Designing a minibinder against a bacterial nucleoside 2-deoxyribosyltransferase

Target sequence: MQSNRPRKKIITICSSAAFYKDVIEIEKELKKLGFKVKIPKTANKMRKANNFDVNFYKTWFNNKADYNIKRQLMKDHFNKVIEADAILVLNKEKNGVAGYIGGNGLMEMTIAFHYKKPIFIYDSISDDLNIAEEVYGLNPIFINKDLNLIAEKLNSRIKTKKSA

Starting binder sequence: GSDDDDDSSLIFSSKEEALDFMKNFDPDKADPSDPKIQKNAMKFFRYFMKYGGTGEGSEEAFAFFMKNLDFFMIFFEKIN

Modelled complex:
């Protein structure tokens, strides 16, 4: 039996840190569509500090001991993927590659695939993406920047009044 | 070089080959920047994606991935 107020479906956003400013905007749009949204911990820190400089937060490239921090951030976000009803991979152009998805994104998509979570990808990917075959192999749904498609797919159909 | 010698072999040819890769993988010896290591790691992911969605062997592949997160963190940074 459903409650008086149905549980909001949870969307976890997965993204390259280069796009975390956009993650904040997409989070707002998904919430307006009625979703609970989980975002990367570092994206939330960037918003609170009003500082979206990726290099300020990714210290493990300059100090190998800081990969312990990266591992914990990855585990935390894997848990958000597992807890979600679906994931949204927020991809954009990066360094001339349209629809860039990084290795962290591929790992999060793999976790989602393993747990049978629907995988939505915000924009198409380029043939120049070196992991394109792996991305396609994880059976994602490309939404062409249309967040309403997520709502349609997760609710199975557009609600209408029913006299049953 | 040897890193250019097998473009046609993008996936493991059998489940036994994939299991042997996982069983013999030593994260302390595997350099994620080594192209030969990268090729085999990507073969693992392609095999997992092709067969792991059926539930057959997917728990082993998931456990291997989680056990070797330090390697895969660096591996995916290097190939992108």
């Amino acid at each position: 039996m459903q409650s008086n107020r149905p549980r909001k479906k949870i969307i976890t956003i997965c993204s390259s840190a280069a796009f975390y400013k956009d993650v904040i905007e997409i989070e707002k749009e998904l919430k307006k569509l009625g979703f609970k949204v989980k975002i990367p911990k570092t994206a939330n820190k960037m918003r609170k500090a009003n500082n979206f400089d990726v290099n300020f937060y990714k210290t493990w490239f300059n100090n190998k001991a800081d990969y312990n921090i990266k591992r914990q951030l990855m585990k935390d976000h894997f848990n958000k993927v597992i807890e979600a009803d679906a994931i949204l991979v927020l991809n954009k152009e990066k360094n001339g590659v349209a629809g860039y998805i990084g290795g962290n994104g591929l790992m999060e998509m793999t976790i989602a695939f393993h747990y049978k979570k629907p995988i939505f990808i915000y924009d198409s990917i380029s043939d120049d993406l070196n992991i394109a075959e792996e991305v396609y192999g994880l059976n994602p749904i490309f939404i062409n920047k249309d967040l309403n498609l997520i709502a349609e797919k997760l609710n199975s159909r557009i609600k209408t009044k029913k006299s049953a | 070089g040897s890193d250019d010698d097998d473009d046609s072999s993008l996936i493991f040819s059998s489940k036994e080959e994939a299991l042997d890769f996982m069983k013999n993988f030593d994260p302390d010896k595997a350099d994620p920047s080594d192209p030969k290591i990268q090729k085999n790691a990507m073969k693992f992911f392609r095999y997992f994606m092709k067969y792991g969605g059926t539930g057959e062997g997917s728990e082993e592949a998931f456990a291997f991935f989680m056990k070797n997160l330090d390697f895969f963190m660096i591996f995916f940074e290097k190939i992108n």

All structures and binding effects here are computed rather than measured, so they may be mistaken.

Design 1. What happens when L10K, G53Y, E59T and N80A are made together in the template, the best binder so far? Binder L10, in a loop, has no stable target contact. G53 in helix 2 grazes target F113 and K116, E59 in helix 3 grazes target H114, and the terminal N80 lies lightly against target Y100, G102, G103 and N130.

Result: The design ranks about level with the template, which stays. Y53 rests on target F113, A80 meets G102, K10 brushes E133, and T59 has no lasting partner. Binder M49 also reaches target G137. These contacts bring no net gain, though individual effects could be cancelling.

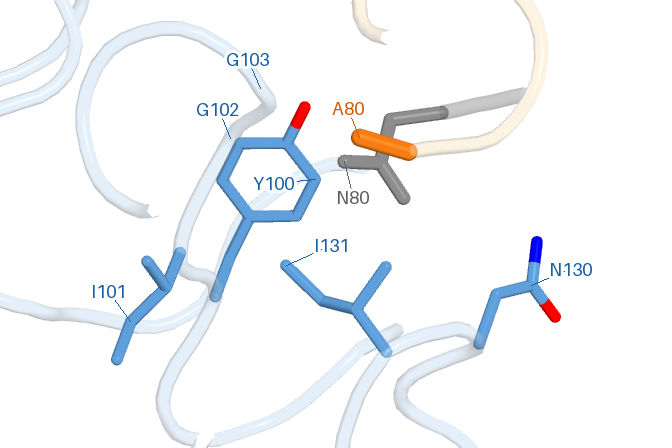
N80A near target Y100, G102, G103 and N130, with the old side chain in gray, the new one in orange and target residues in blue. In every panel, a dashed line is a polar contact in that particular model; only those that persist from model to model count as bonds in the text.

Design 2. What does F45M do? Binder F45, in helix 2, sets its ring against target T110.

Result: Predicted affinity is essentially unchanged, and the template is kept. M45 still meets T110, while binder M49 picks up target L106. A flexible nonpolar chain seems able to cover this spot about as well as a ring.

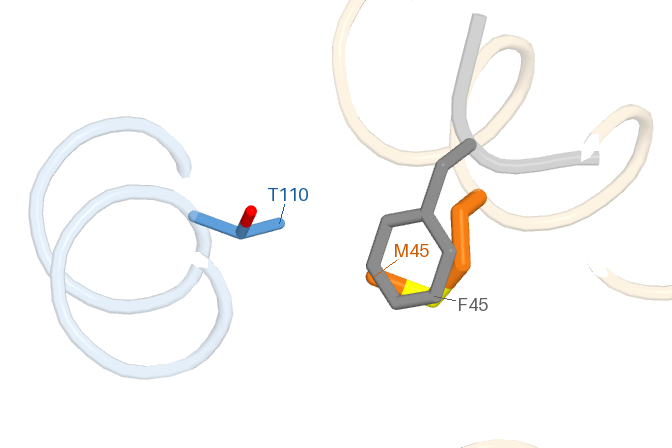
F45M beside target T110.

Design 3. How does E59R, which reverses a charge in helix 3, affect the ranking? Binder E59 makes only glancing contact with target H114.

Result: The design ranks higher, and E59R enters the template. R59 has no stable target partner, so direct contacts do not explain the gain. A longer-range charge effect or a change within the binder is possible.

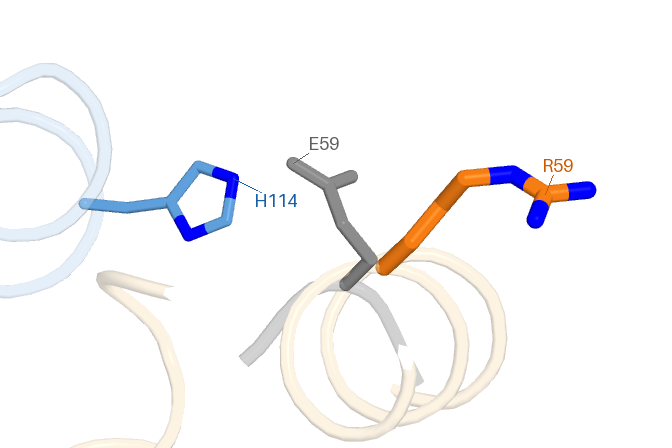
E59R near target H114.

Design 4. What follows from F62H? Binder F62, in helix 3, lies against target I111, H114 and Y115.

Result: Predicted affinity is much lower, so F62 stays. The complex is too uncertain to assign contacts to H62. Histidine is smaller and more polar than phenylalanine, and it probably covers this largely nonpolar and aromatic patch less well.

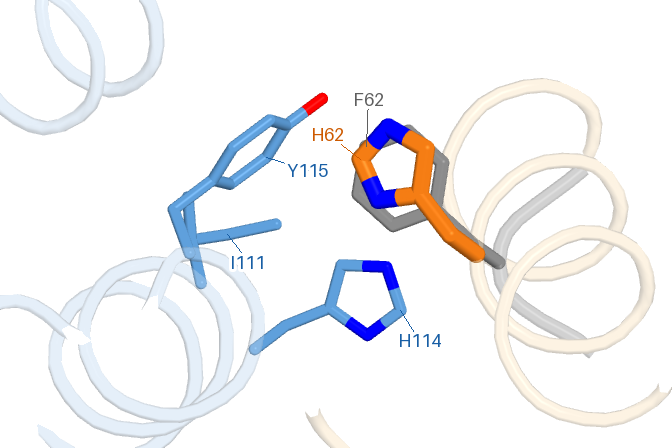
F62H with target I111, H114 and Y115.

Design 5. How does M49L compare with the template? Binder M49, in helix 2, rests against target E134 and L138.

Result: It underperforms in silico and is dropped. No reliable binding arrangement emerges to show what L49 touches. Leucine is also nonpolar, so the difficulty may be shape: its forked end might fit poorly where the methionine chain lay.

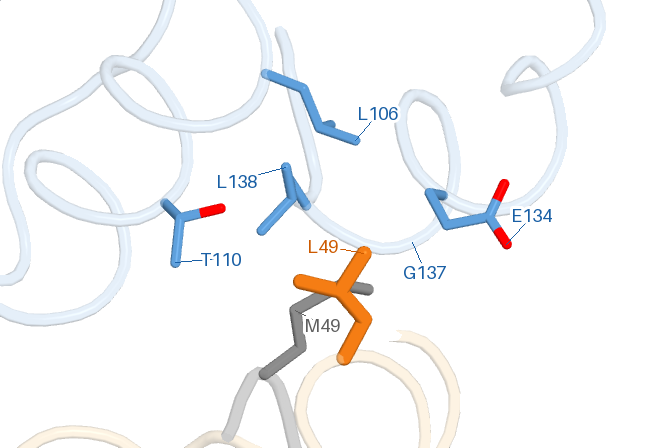
M49L among target L106, T110, E134, G137 and L138.

Design 6. What is the effect of M73F? Binder M73, in helix 3, nestles among target Y67, K70, R71 and M74.

Result: The design scores below the template, which keeps M73. Its placement on the target is uncertain. Methionine can bend between neighboring side chains, including the nonpolar stems of lysine and arginine, and a rigid ring may be unable to follow that path.

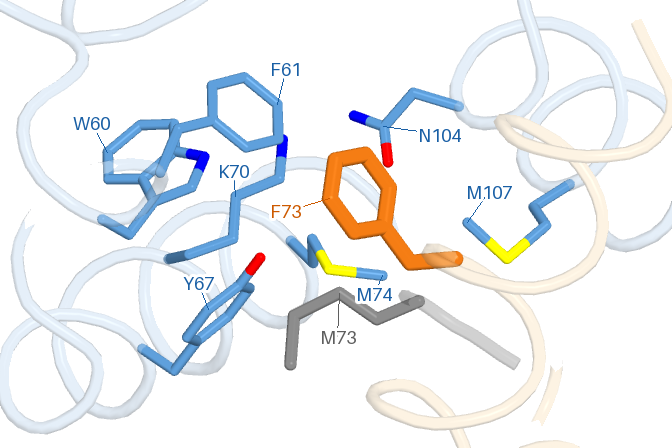
M73F with target residues including Y67, K70 and M74.

Design 7. What happens with F72M? Binder F72, in helix 3, has just a light contact with target M107.

Result: This design ranks far worse and is set aside, with no dependable model of the complex. The faint original contact does not account for so large a loss. The ring may instead support the binder's own fold or hold neighboring interface residues in place.

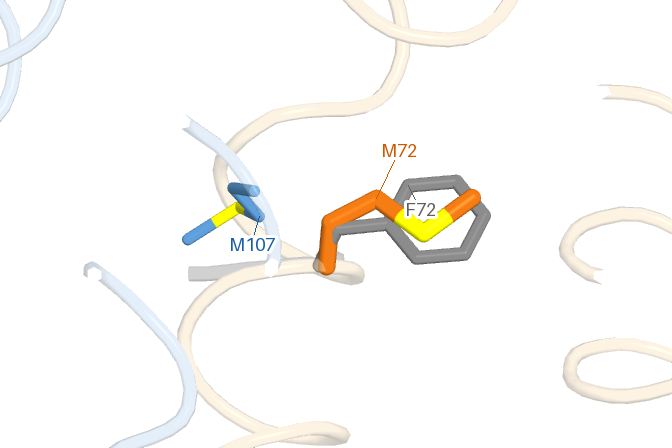
F72M next to target M107.

Design 8. How does F62T fare? It puts a short, polar, branched side chain where the binder's ring meets target I111, H114 and Y115.

Result: Predicted affinity is far lower, and the template again keeps F62. The new contacts cannot be read with confidence. Taken with F62H, this suggests that the patch needs a large ring with a broad nonpolar face.

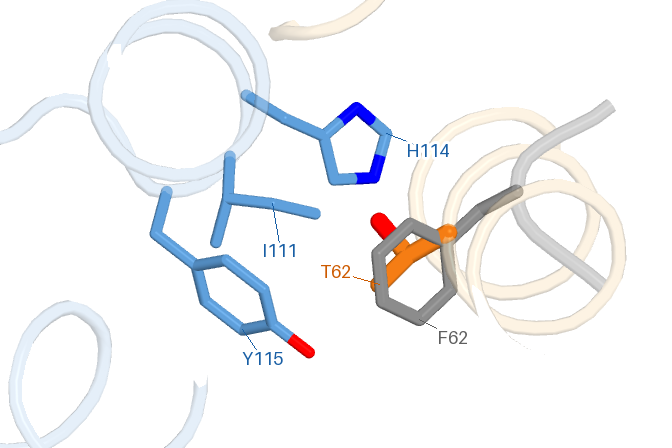
F62T with target I111, H114 and Y115.

Design 9. What does M73W do? Tryptophan brings a double ring to the spot where binder M73 touches target Y67, K70, R71 and M74.

Result: The design ranks lower and is not carried forward. The model does not settle on a trustworthy position for the binder. Both aromatic replacements lose to methionine, which is consistent with a site that has little room for wide, stiff side chains.

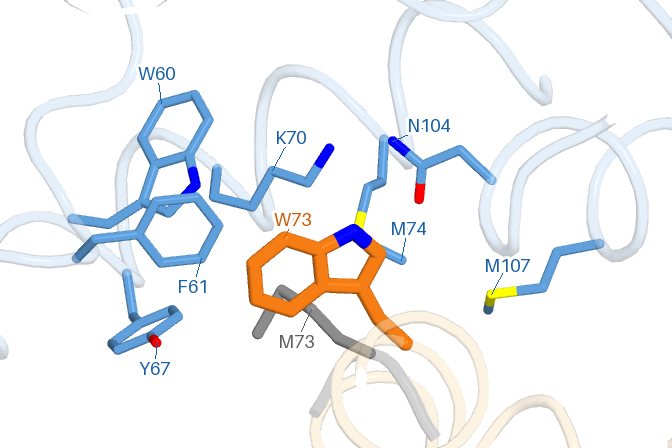
M73W with target residues including Y67, K70 and M74.

Design 10. What comes of F48H? Binder F48 lies in helix 2 and, like F45, leans on target T110.

Result: It scores far below the template, so F48 remains. Where H48 would sit is unclear. A polar ring is costly to bury without a hydrogen-bond partner, which could weaken the interface, the binder's core or both.

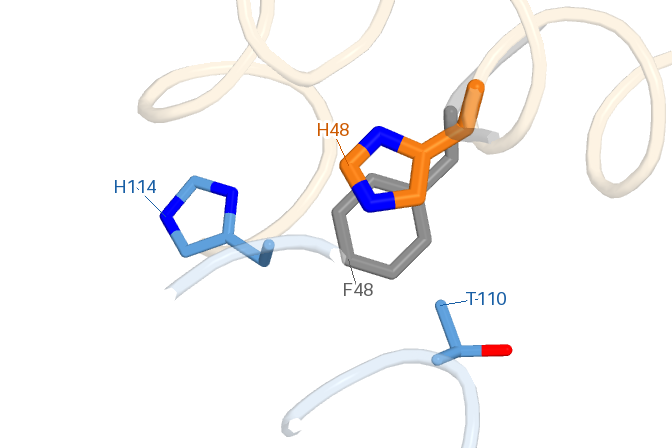
F48H near target T110 and H114.

Design 11. How does M49I compare? Isoleucine, branched close to the backbone, replaces the binder methionine that contacts target E134 and L138.

Result: The design outperforms the template in silico, and M49I is carried forward alongside E59R. I49 keeps both contacts, although the backbone hydrogen bond between binder G53 and target K116 is lost in this model. Because leucine has the same size and ranks worse, the likely advantage lies in where the chain branches. Isoleucine may fill the space near the helix more snugly.

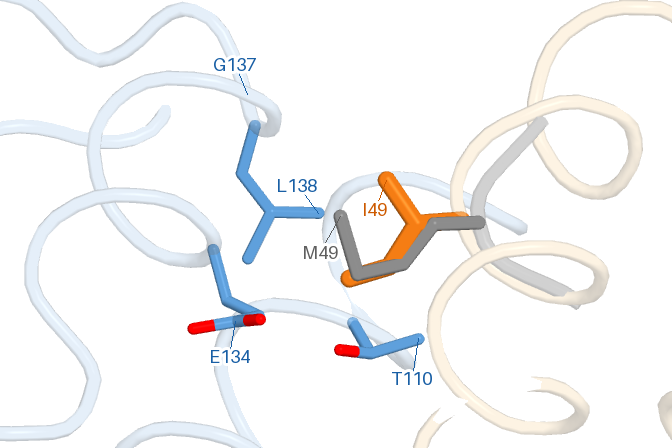
M49I among target T110, E134, G137 and L138.

Design 12. What is the effect of N80S? The binder's terminal N80 skims target Y100, G102, G103 and N130.

Result: Predicted affinity is about the same, and the template retains N80. S80 still brushes Y100, G103 and N130, and binder E77 makes contact with target F61. Along with the level outcome of the design containing N80A, this suggests that the chain end tolerates small side chains.

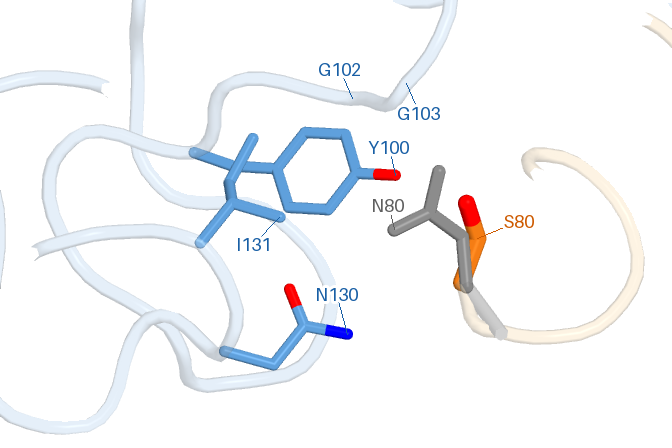
N80S near target Y100, G102, G103 and N130.

Design 13. What happens when S2D, L10R, F62Y and L69I are combined? Binder loop residues S2 and L10 have no stable target contacts. In helix 3, F62 meets target I111, H114 and Y115, while L69 meets target M74, K75 and F78.

Result: The combination ranks better, and all four mutations join the template. R10 forms a salt bridge with target E133. Y62 stays against H114 and Y115 and hydrogen-bonds to Y115, but eases away from I111. I69 keeps M74 and F78 while giving up K75, and D2 has no lasting partner. Elsewhere, binder I49 reaches target G137 and binder E77 contacts target F61.

Tyrosine preserves the large ring that histidine and threonine lack at position 62 and adds a hydroxyl. That hydrogen bond and the salt bridge are plausible sources of the gain, but none of these mutations is tested alone, so none can take the credit.

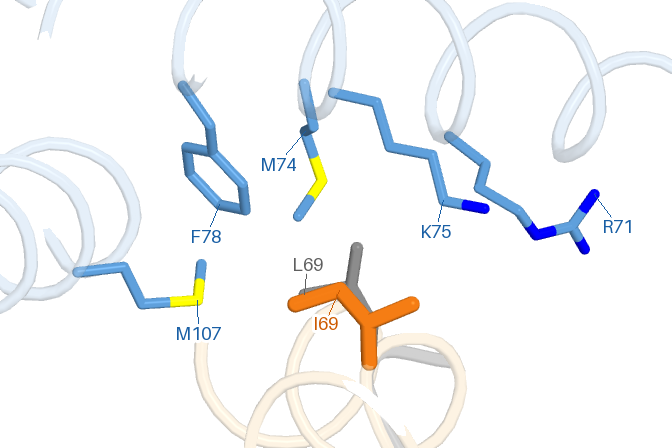
L69I among target R71, M74, K75, F78 and M107.

Design 14. How does M73S fare? A small polar side chain replaces the binder methionine lying among target Y67, K70, R71 and M74.

Result: The design ranks much lower, and M73 is retained. S73 hydrogen-bonds to target K70 and still touches M74, but it loses Y67 and R71. Binder E77 also stops resting against target Y67. The new bond apparently cannot repay the lost packing. With the rings also ranking lower, this site seems to prefer a long, slender nonpolar chain.

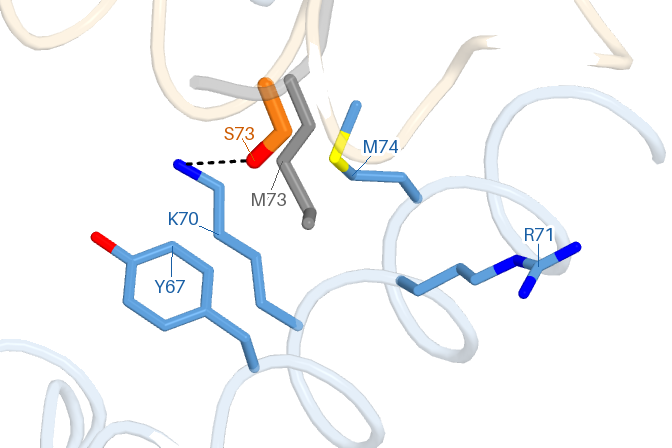
M73S with target Y67, K70, R71 and M74.

Design 15. What do M66D, I69E, E77D and I79V do together in helix 3? Binder M66 contacts target F78, and I69 contacts target M74 and F78. Binder E77 lies against target F61 and Y67, with a hydrogen bond to Y67 and a salt bridge to K70. The backbone of binder I79 hydrogen-bonds to target N130.

Result: Predicted affinity is far lower, and all four are discarded. The binding geometry is too uncertain to describe. D66 and E69 would put negative charges against a nonpolar patch, and the shorter D77 might not reach the partners of E77. These are reasonable suspects, but their separate effects, and that of I79V, are unknown.

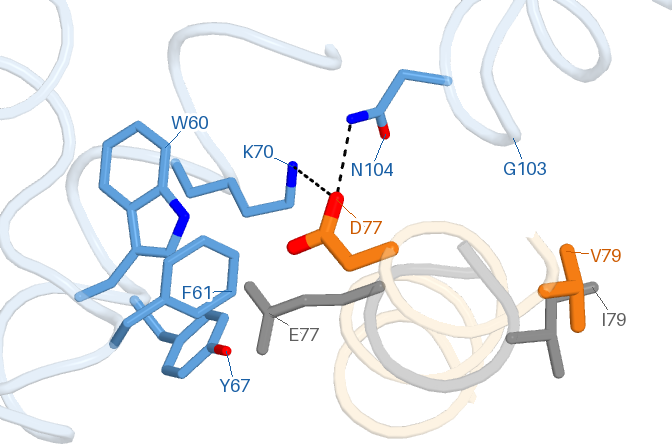
E77D and I79V near target residues including F61, Y67, K70 and G103.

Design 16. What follows from F65I? Binder F65, in helix 3, spans target F78, M107 and I111.

Result: The design scores well below the template, a large loss, and F65 stays. I65 only grazes M107. Binder Y62 and M66 now touch target I111, and binder F45 touches target E134, but the hydrogen bond from Y62 to target Y115 disappears, as does the contact between binder I74 and target Y67. Isoleucine is probably too short to fill the ring's space, and the rearranged neighbors do not seem to compensate.

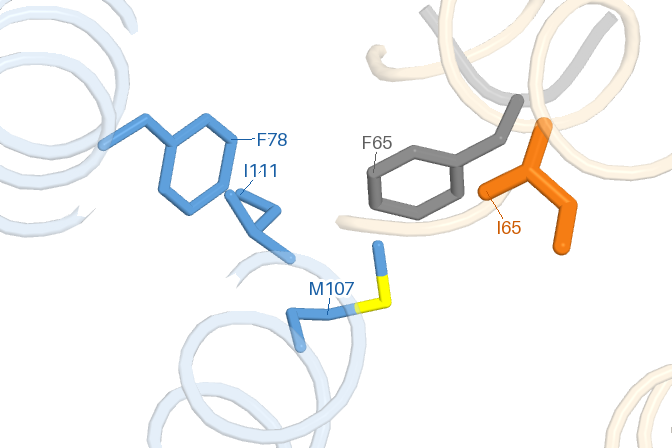
F65I with target F78, M107 and I111.

The best binder overall is design 13, which carries S2D, L10R, M49I, E59R, F62Y and L69I. It ranks far higher than the starting binder, and its interface is predicted with confidence.

Final binder sequence: GDDDDDDSSRIFSSKEEALDFMKNFDPDKADPSDPKIQKNAMKFFRYFIKYGGTGEGSREAYAFFMKNIDFFMIFFEKIN

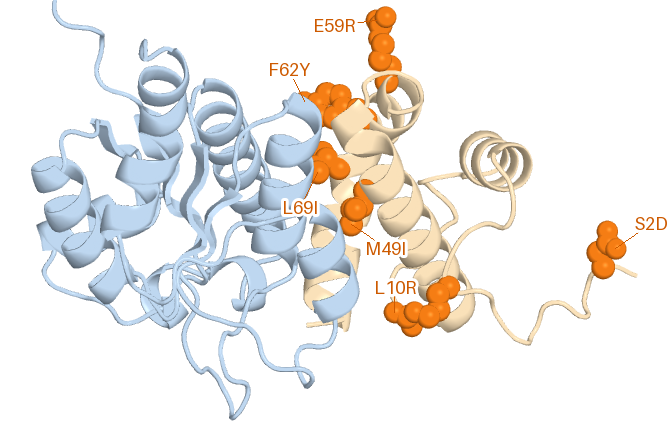
The whole final complex, with the target in pale blue, the binder in pale orange and side chains that differ from the start as orange spheres.

For this target, the predictions favor a mostly nonpolar face built from binder helices 2 and 3, with closely matched shapes. Large rings suit binder position 65 against target F78, M107 and I111, position 48 against T110, and position 62 against H114 and Y115, where the best design has tyrosine. Binder F72 is worth keeping despite its minimal contact. Position 73 favors flexible methionine among target Y67, K70, R71 and M74, and position 49 favors isoleucine against target E134, G137 and L138. The best design also keeps nonpolar M66 and I69 on target F78, and F76 on target G103, L106 and M107, though none is varied alone.

Around this face, the modelled salt bridges join binder R10 to target E133, R46 to E134, D70 to R71 and E77 to K70, with their individual worth untested. Arginine is preferred to glutamate at binder position 59 for reasons the contacts do not reveal, while positions 45 and 80 allow some variation. The predictions argue against smaller or more polar replacements for the rings at 48, 62, 65 and 72, against leucine at 49, against rings or serine at 73 and, more tentatively, against acidic side chains facing target F78.